Designing a minibinder against a bacterial peptidase C39 domain-containing protein

Target sequence: MLKPVIQEEVSGCGIAAVACLLGKSYSEMKAIANQMGIYAEDEALWSETQYVRTLLASEGVQCSATEFEFTSWATLPDLALLAIKHHQQNDKNFWHWVVFTRVSEESYVLDSASYLPSNIRTDFEAMQPKWFIEVSLPEELLRNS

Starting binder sequence: QSEESLLEEMEELAQEIKDEFRRLMRSGRLSSEDMSEFDAQIWYFDFEFFMFAFNDDVDPEEMQEFKEQMEEFLEYLRSQ

Folding the sequences together gives this model.
């Protein structure tokens, strides 16, 4: 089972979600991201999806080239980055990244928000995902998660 | 009231809101609809506070109005 990573920056949910997928701490993933010129406080990245793909690729993890519209929890792939809490302000789109995983017919959302009483969520009706990116982990990461 | 003092008050309000939301979630009394709405509102407050804290040109009237929205939401959560 993947372990949730709690974001240590207000705008750090994408870094935290990738850290979760890669089995890294937030600070380890932040260091990697910053070396690549990806910073949580960079306002230009807040309405973009490419940087999470770039971070995954830095460790050889494959993901879908495009986003897919969310239709139902049942049809999600077994591992995905989900965009929840989508809203629009000043013609820009904003969202919160979380990780969806299904293992042996049990599904969880790993959510980095620091204020949650549990960062492993099953309250699916309270989350309204908008789109997702499918993620494929190599066997080594799956065995060590 | 200085910009620094106002931002400090808003940061404290944001923490109080998160603490109250955590209490409500642990109580098990929130419907899925309330949970979704409150979670999104807390995210919006964090995001807007971040925008105020990192902008060079801050309008004190807008900050005050935003702080009042945070205070109203905190009162609402406490009444639940």
């Amino acid at each position: 089972m993947l372990k949730p990573v709690i974001q240590e920056e207000v705008s750090g949910c994408g870094i935290a979600a990738v850290a979760c997928l890669l089995g890294k701490s937030y600070s380890e993933m932040k260091a990697i991201a910053n070396q690549m010129g990806i910073y949580a406080e960079d306002e230009a990245l807040w309405s973009e999806t490419q940087y999470v793909r770039t971070l995954l690729a830095s460790e050889g993890v494959q993901c879908s080239a495009t986003e897919f519209e969310f239709t139902s929890w049942a049809t999600l792939p077994d591992l995905a980055l989900l965009a929840i809490k989508h809203h629009q302000q000043n013609d820009k789109n904003f969202w919160h990244w979380v990780v969806f995983t299904r293992v042996s017919e049990e599904s969880y959302v790993l959510d980095s928000a620091s204020y949650l009483p549990s960062n492993i969520r099953t309250d699916f009706e309270a989350m309204q995902p908008k789109w997702f990116i499918e993620v494929s982990l190599p066997e080594e990461l799956l065995r060590n998660s | 009231q200085s910009e620094e003092s106002l931002l400090e008050e808003m940061e404290e309000l944001a923490q109080e809101i998160k603490d109250e939301f955590r209490r409500l979630m642990r109580s098990g009394r929130l419907s899925s609809e309330d949970m979704s709405e409150f979670d999104a509102q807390i995210w919006y407050f964090d995001f807007e506070f971040f925008m105020f804290a990192f902008n060079d040109d801050v309008d004190p009237e807008e900050m005050q109005e935003f702080k009042e929205q945070m205070e109203e939401f905190l009162e609402y959560l406490r009444s639940q």

The target site is made largely of loops, including a stretch from Ser114 to Ser118 and the charged residues Lys85, Arg121 and Asp123. Strands contribute His87, Gln89, Phe94 and His96, and a helix supplies Glu43 and Trp46. The binder is a helical protein of 80 residues, and at the start it has no reliable placement on the target. All structures and binding effects described here are computed predictions, not measurements.

1. Met25→Gln, in the binder's first helix, ranks lower than the starting design. Neither the oily methionine nor the similarly sized polar glutamine yields a dependable complex, so contacts cannot explain the difference.

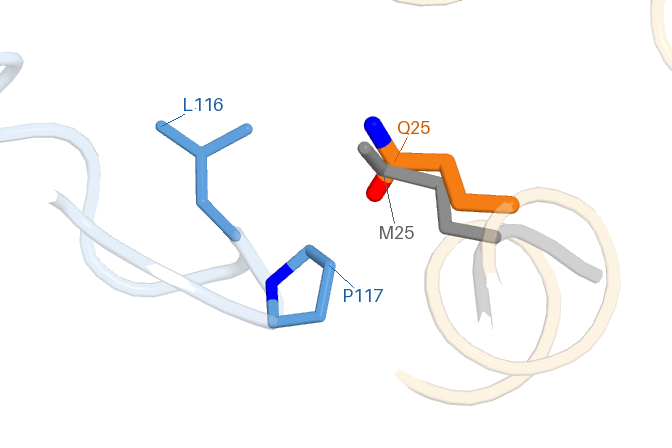
Met25→Gln is shown with target Leu116 and Pro117, with the old side chain in gray, the new one in orange and target residues in blue. Dashes in these pictures mark polar contacts in a single prediction; the discussion ignores those that don't recur across predictions.

2. Phe47→Tyr/Glu48→Thr, in the second helix, leaves the ranking about level. In this variant's model, Tyr47 rests against target Ser11, Trp46 and Phe94, and Thr48 hydrogen-bonds to target Gln89. These contacts bring no clear advantage, and the starting design stays.

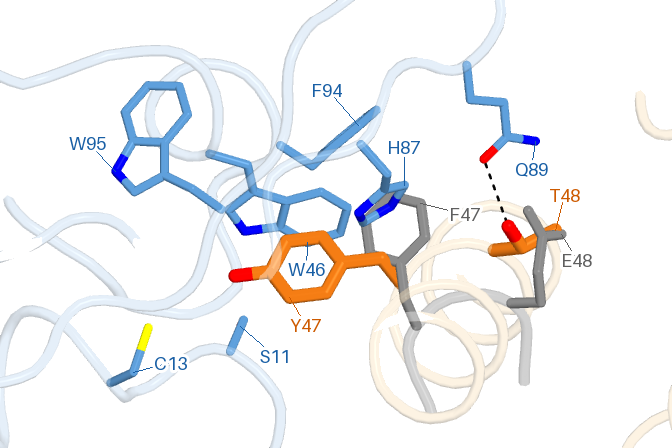
Phe47→Tyr/Glu48→Thr is shown with target residues including Ser11, Trp46, Gln89 and Phe94.

3. Ser32→Asn, also in the second helix, makes little difference to the score. The larger polar side chain lies against target Glu125 and Ala126, but it is not retained.

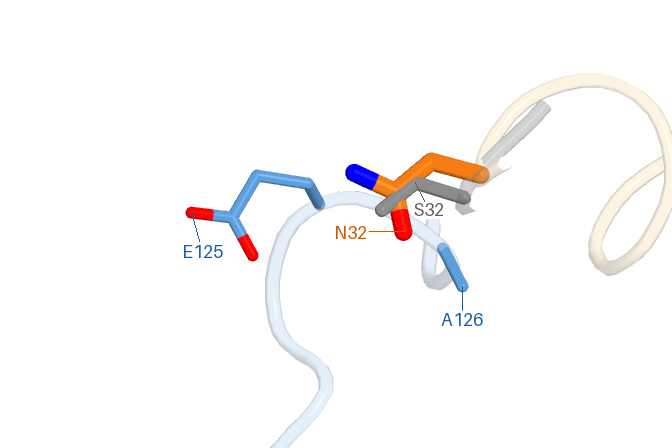
Ser32→Asn is shown with target Glu125 and Ala126.

4. With Phe50→Trp, predicted binding is essentially unchanged. Enlarging this aromatic ring on the second helix leaves the binder's placement as uncertain as before.

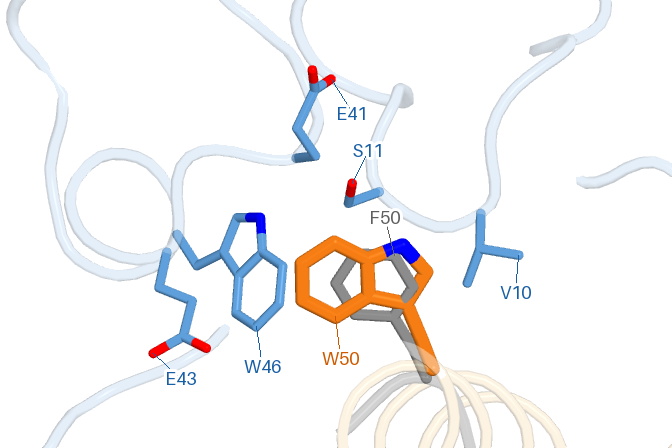
Phe50→Trp is shown with target Val10, Ser11, Glu41, Glu43 and Trp46.

5. Met25→Gly is a far better predicted binder and becomes the best design so far. The binder now settles onto the target, although Gly25 only grazes target Pro117. Since glutamine fails to help here, a plausible inference is that a long side chain obstructs the approach to this loop. The room gained would then outweigh glycine's usual cost to helix stability.

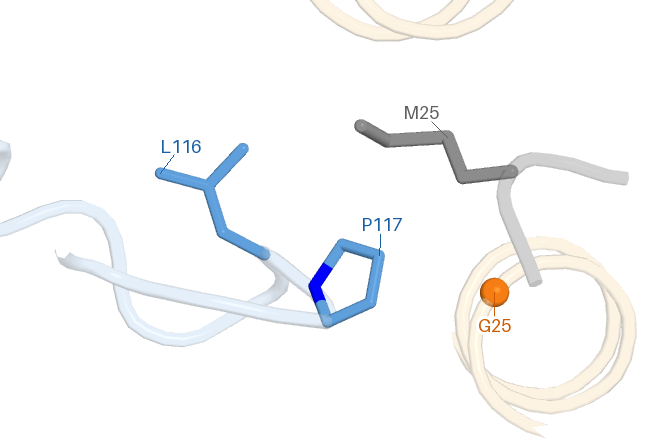
Met25→Gly is shown with target Leu116 and Pro117.

6. Ala40→Asp, in the second helix of the Gly25 design, ranks far lower. Like alanine, aspartate scarcely reaches target Lys85, and no salt bridge forms. Binder Phe47, Phe50 and Phe54 gain contacts, while binder Ser32 leaves target Asp123 and binder Met35 leaves Arg121 and Asp123. The loss may reflect this wider shift.

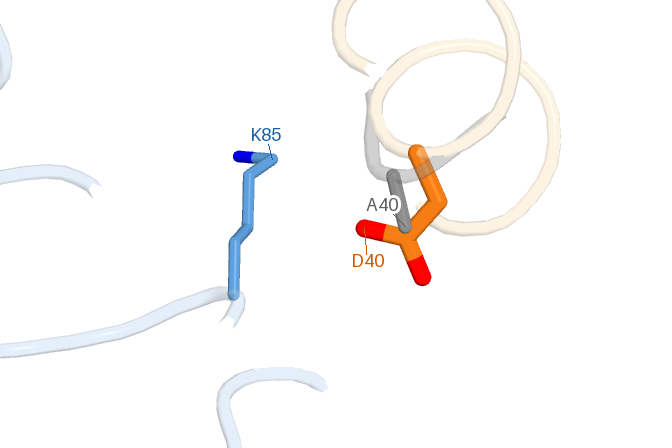
Ala40→Asp is shown with target Lys85.

7. Ser32→Thr is inferior by the score. Both residues lie against target Asp123, but nearby binder Met35 loses its contact with target Arg121. Threonine's branched side chain may slightly disturb how this part of the helix sits.

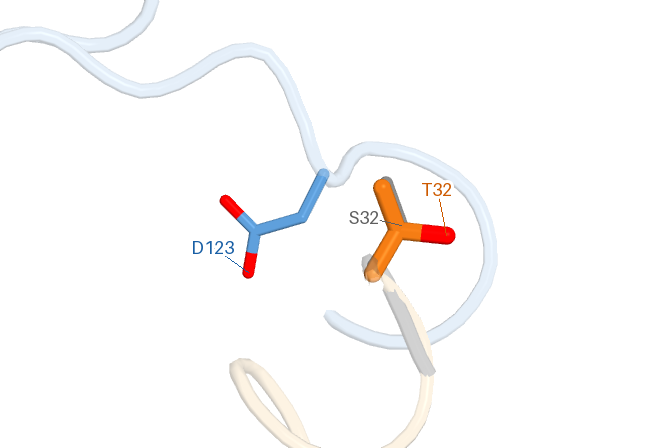
Ser32→Thr is shown with target Asp123.

8. With Lys18→Gly/Arg22→His, the modelled interface deteriorates sharply. Both original side chains, on the first helix, lie against target Tyr115, and Arg22 also hydrogen-bonds to the backbone of target Ser114. The variant has no dependable placement. Losing the cover over Tyr115 is a likely cause, though the effects of the two replacements cannot be separated.

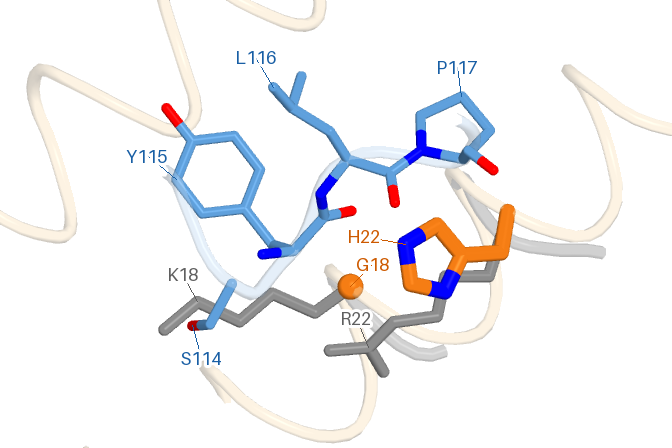
Lys18→Gly/Arg22→His is shown with target Ser114, Tyr115, Leu116 and Pro117.

9. Phe47→Asp gives a poorer predicted binder. Phenylalanine packs against target His87 and Phe94, whereas aspartate keeps His87, hydrogen-bonding to it, and loses Phe94. Binder Asp39 also loses a backbone hydrogen bond to target Tyr115. A small charged group seems a weak substitute for a ring on this aromatic surface.

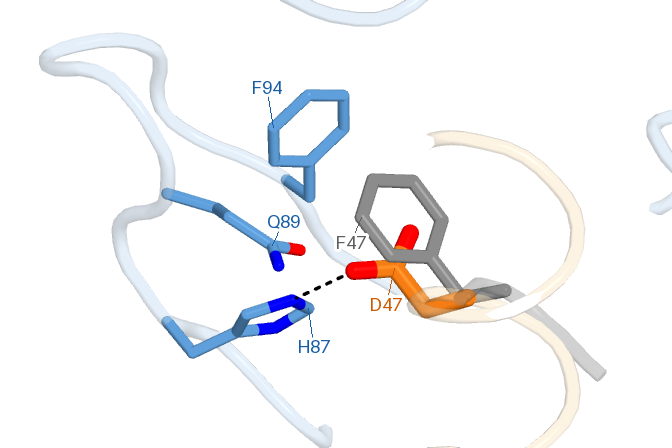
Phe47→Asp is shown with target His87, Gln89 and Phe94.

10. Trp43→Tyr, in the second helix, improves the modelled interface and is carried forward alongside Gly25. Tryptophan contacts target Lys85 and His96. Tyrosine keeps both and adds His87, while binder Phe47 now reaches target Gln89. The smaller ring probably fits more closely among these strand and loop residues.

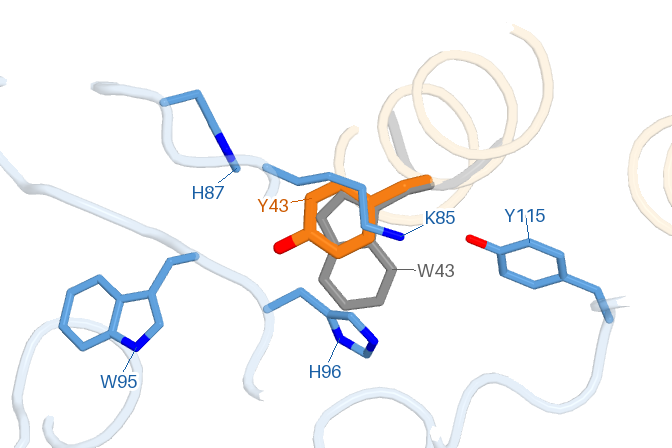
Trp43→Tyr is shown with target Lys85, His87, Trp95, His96 and Tyr115.

11. Lys18→His/Met35→Phe is superior by the score, and both replacements join the best design so far. His18 lies against target Tyr115, as lysine does. Phe35, in the second helix, retains methionine's contacts with target Pro117, Arg121 and Asp123 and adds Leu116. Binder Phe54 also reaches target Trp46, although binder Ser32 and Ser36 give up some interactions with Asp123. Fuller hydrophobic packing may explain the gain, but neither replacement can be credited alone.

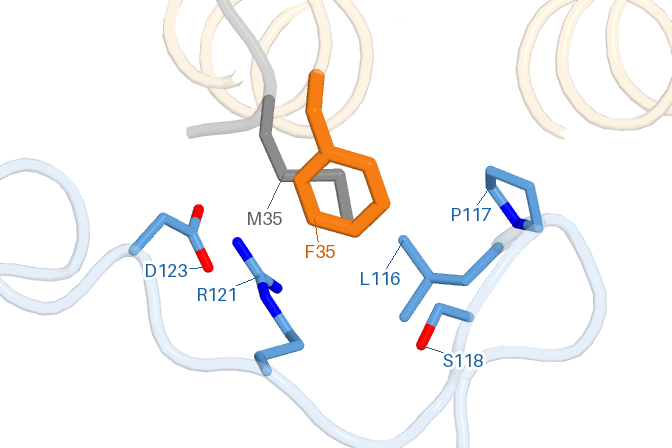
Met35→Phe is shown with target Leu116, Pro117, Ser118, Arg121 and Asp123.

12. Ala40→Asp, now in this newer background, ranks about the same and is not kept. Alanine has no consistent contact here, and aspartate again just brushes target Lys85. Binder Arg22 and Arg26 gain contacts with target Leu116 and Pro117, respectively, while binder Phe35 loses Leu116, Arg121 and Asp123. The cost of this replacement evidently depends on the surrounding sequence, for reasons the contacts leave unclear.

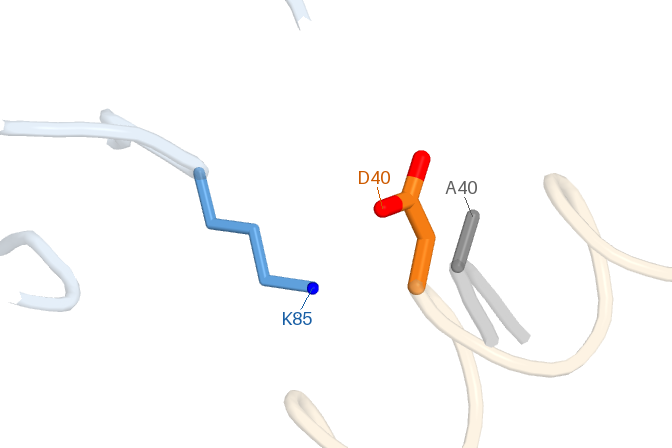
Ala40→Asp is shown with target Lys85.

13. Phe47→Glu/Met51→Leu is a much poorer predicted binder. Glutamate hydrogen-bonds to target His87 but loses the ring's packing against Gln89 and Phe94. Beside it on the second helix, position 51 trades a glancing contact with target Gln89 for packing on target Trp46. Binder Phe35 also loses much of its footing. The change at position 47 echoes the aspartate variant, though Leu51 may share responsibility.

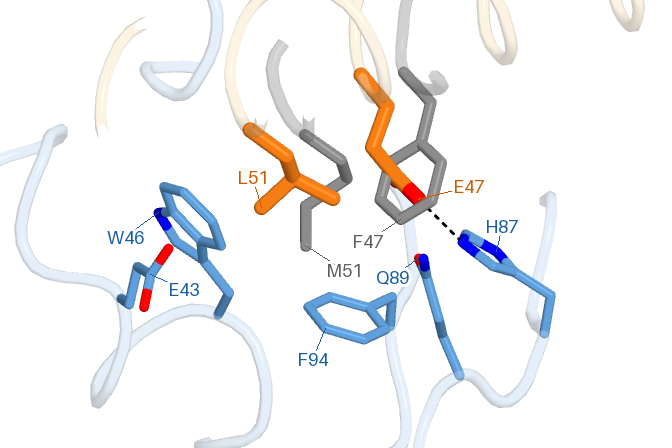
Phe47→Glu/Met51→Leu is shown with target Glu43, Trp46, His87, Gln89 and Phe94.

14. Tyr43→Leu ranks lower. Leucine still touches target Lys85 and His87 but misses His96. Amid other shifts, binder Phe21 loses target Leu116, and binder Phe35 loses Arg121 and Asp123. Of the residues tried here, only tyrosine spans the lysine and both histidines, which suggests that a medium-sized aromatic ring fits best.

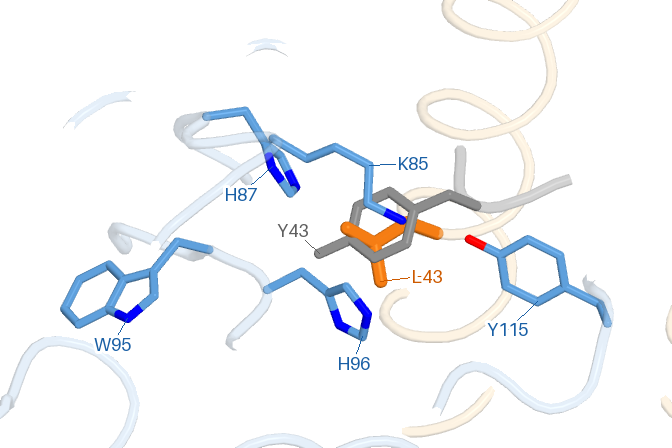
Tyr43→Leu is shown with target Lys85, His87, Trp95, His96 and Tyr115.

15. Phe21→Leu, in the first helix, is far inferior by the score. Phenylalanine lies across target Tyr115, Leu116 and Pro117, and with leucine the binder no longer finds a reliable position. Being hydrophobic is apparently not enough, and this loop seems to need the ring's broad, flat face.

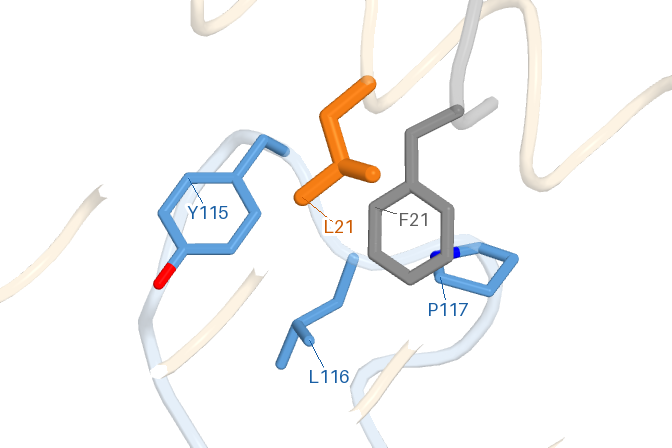
Phe21→Leu is shown with target Tyr115, Leu116 and Pro117.

16. Under Phe47→Glu/Gln69→Glu, the modelled interface deteriorates greatly. Glu47 again hydrogen-bonds to target His87 while giving up Gln89 and Phe94. Position 69, in the third helix, makes no lasting contact with either side chain. Some contacts form elsewhere, but binder Phe35, Ser36 and Asp39 lose interactions with target Arg121, Asp123 and Leu116, respectively. The missing ring is the likelier cause, though the added charge at position 69 could contribute.

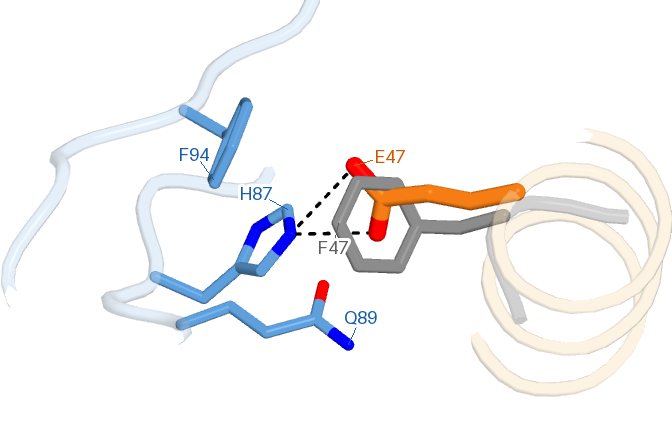
Phe47→Glu is shown with target His87, Gln89 and Phe94.

17. Phe47→Glu/Gln80→Ile is a poorer predicted binder. Glu47 makes the same exchange of packing for a hydrogen bond, and position 80, at the binder's end, has no regular target contact before or after. Binder Tyr43 loses target His87, and binder Phe54 loses target Trp46. Every variant with an acid at position 47 ranks lower, although the contacts do not clearly explain why this drop is smaller than with the other glutamate variants.

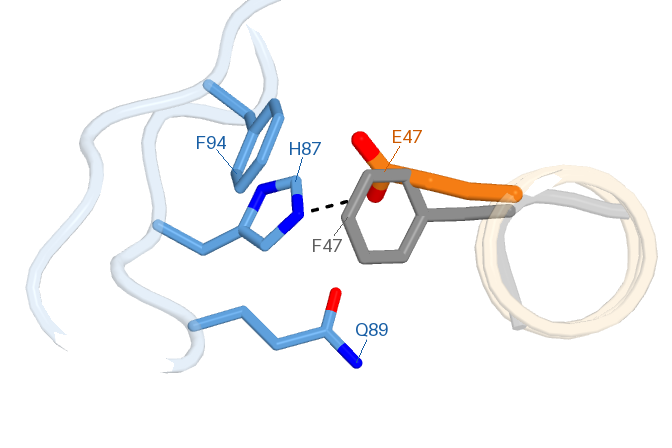
Phe47→Glu is shown with target His87, Gln89 and Phe94.

18. Glu48→Gln leaves predicted binding about where it is, and the replacement is not kept. Both side chains hydrogen-bond to target Gln89, so the negative charge appears dispensable. Binder Tyr43 gains contacts with target Trp46 and the Trp95 backbone, and binder Asp46 reaches target Val10, while binder Phe54 loses Trp46.

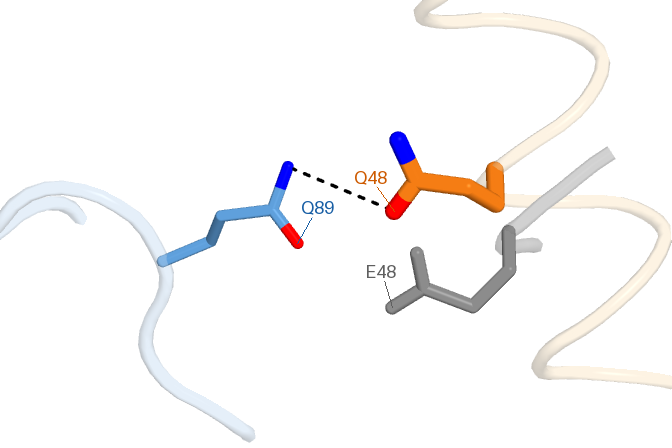
Glu48→Gln is shown with target Gln89.

The best design overall comes from variant 11 and carries Lys18→His/Met25→Gly/Met35→Phe/Trp43→Tyr. It ranks far above the start, and its interface is predicted with confidence.

Final binder sequence: QSEESLLEEMEELAQEIHDEFRRLGRSGRLSSEDFSEFDAQIYYFDFEFFMFAFNDDVDPEEMQEFKEQMEEFLEYLRSQ

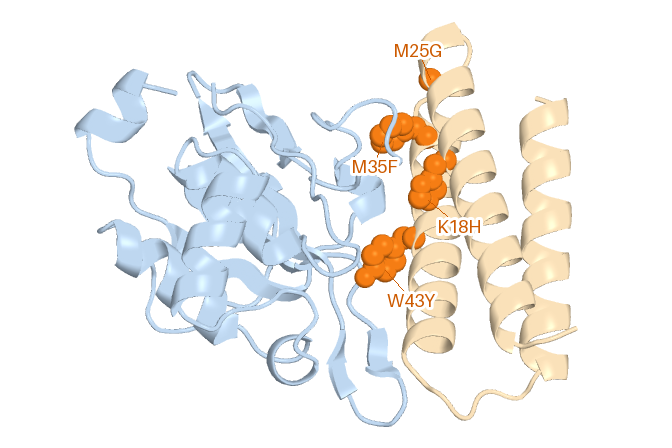
The whole final complex is shown with the target in pale blue, the binder in pale orange and the side chains that differ from the start as orange spheres.

The predictions favor a binder that covers two regions of this target. The first is the loop containing Tyr115, Leu116 and Pro117. It suits aromatic rings at binder positions 21 and 35, with glycine leaving room at position 25. Binder His18, Arg22 and Ile42 lie against Tyr115, and Arg22 also hydrogen-bonds to the target backbone. Binder Asp39 forms salt bridges with target Lys85 and Arg121, despite the like charge of nearby Asp111, and binder Ser36 hydrogen-bonds to target Asp123. The roles of positions 36, 39 and 42 rest on the model alone, since none is varied.

The second region is the strand surface formed by target His87, Gln89, Phe94 and His96. Here the predictions favor tyrosine at binder position 43, phenylalanine at 47 and a hydrogen-bonding side chain, charged or neutral, at 48. Binder Phe50 and Phe54 extend the packing to target Trp46. The models argue against long side chains at position 25, leucine at 21 or 43, threonine at 32, acids at 47, and shortening 18 and 22 together. Aspartate at 40 is at best neutral. On this target, a new hydrogen bond is not predicted to make up for the loss of a well-placed aromatic ring.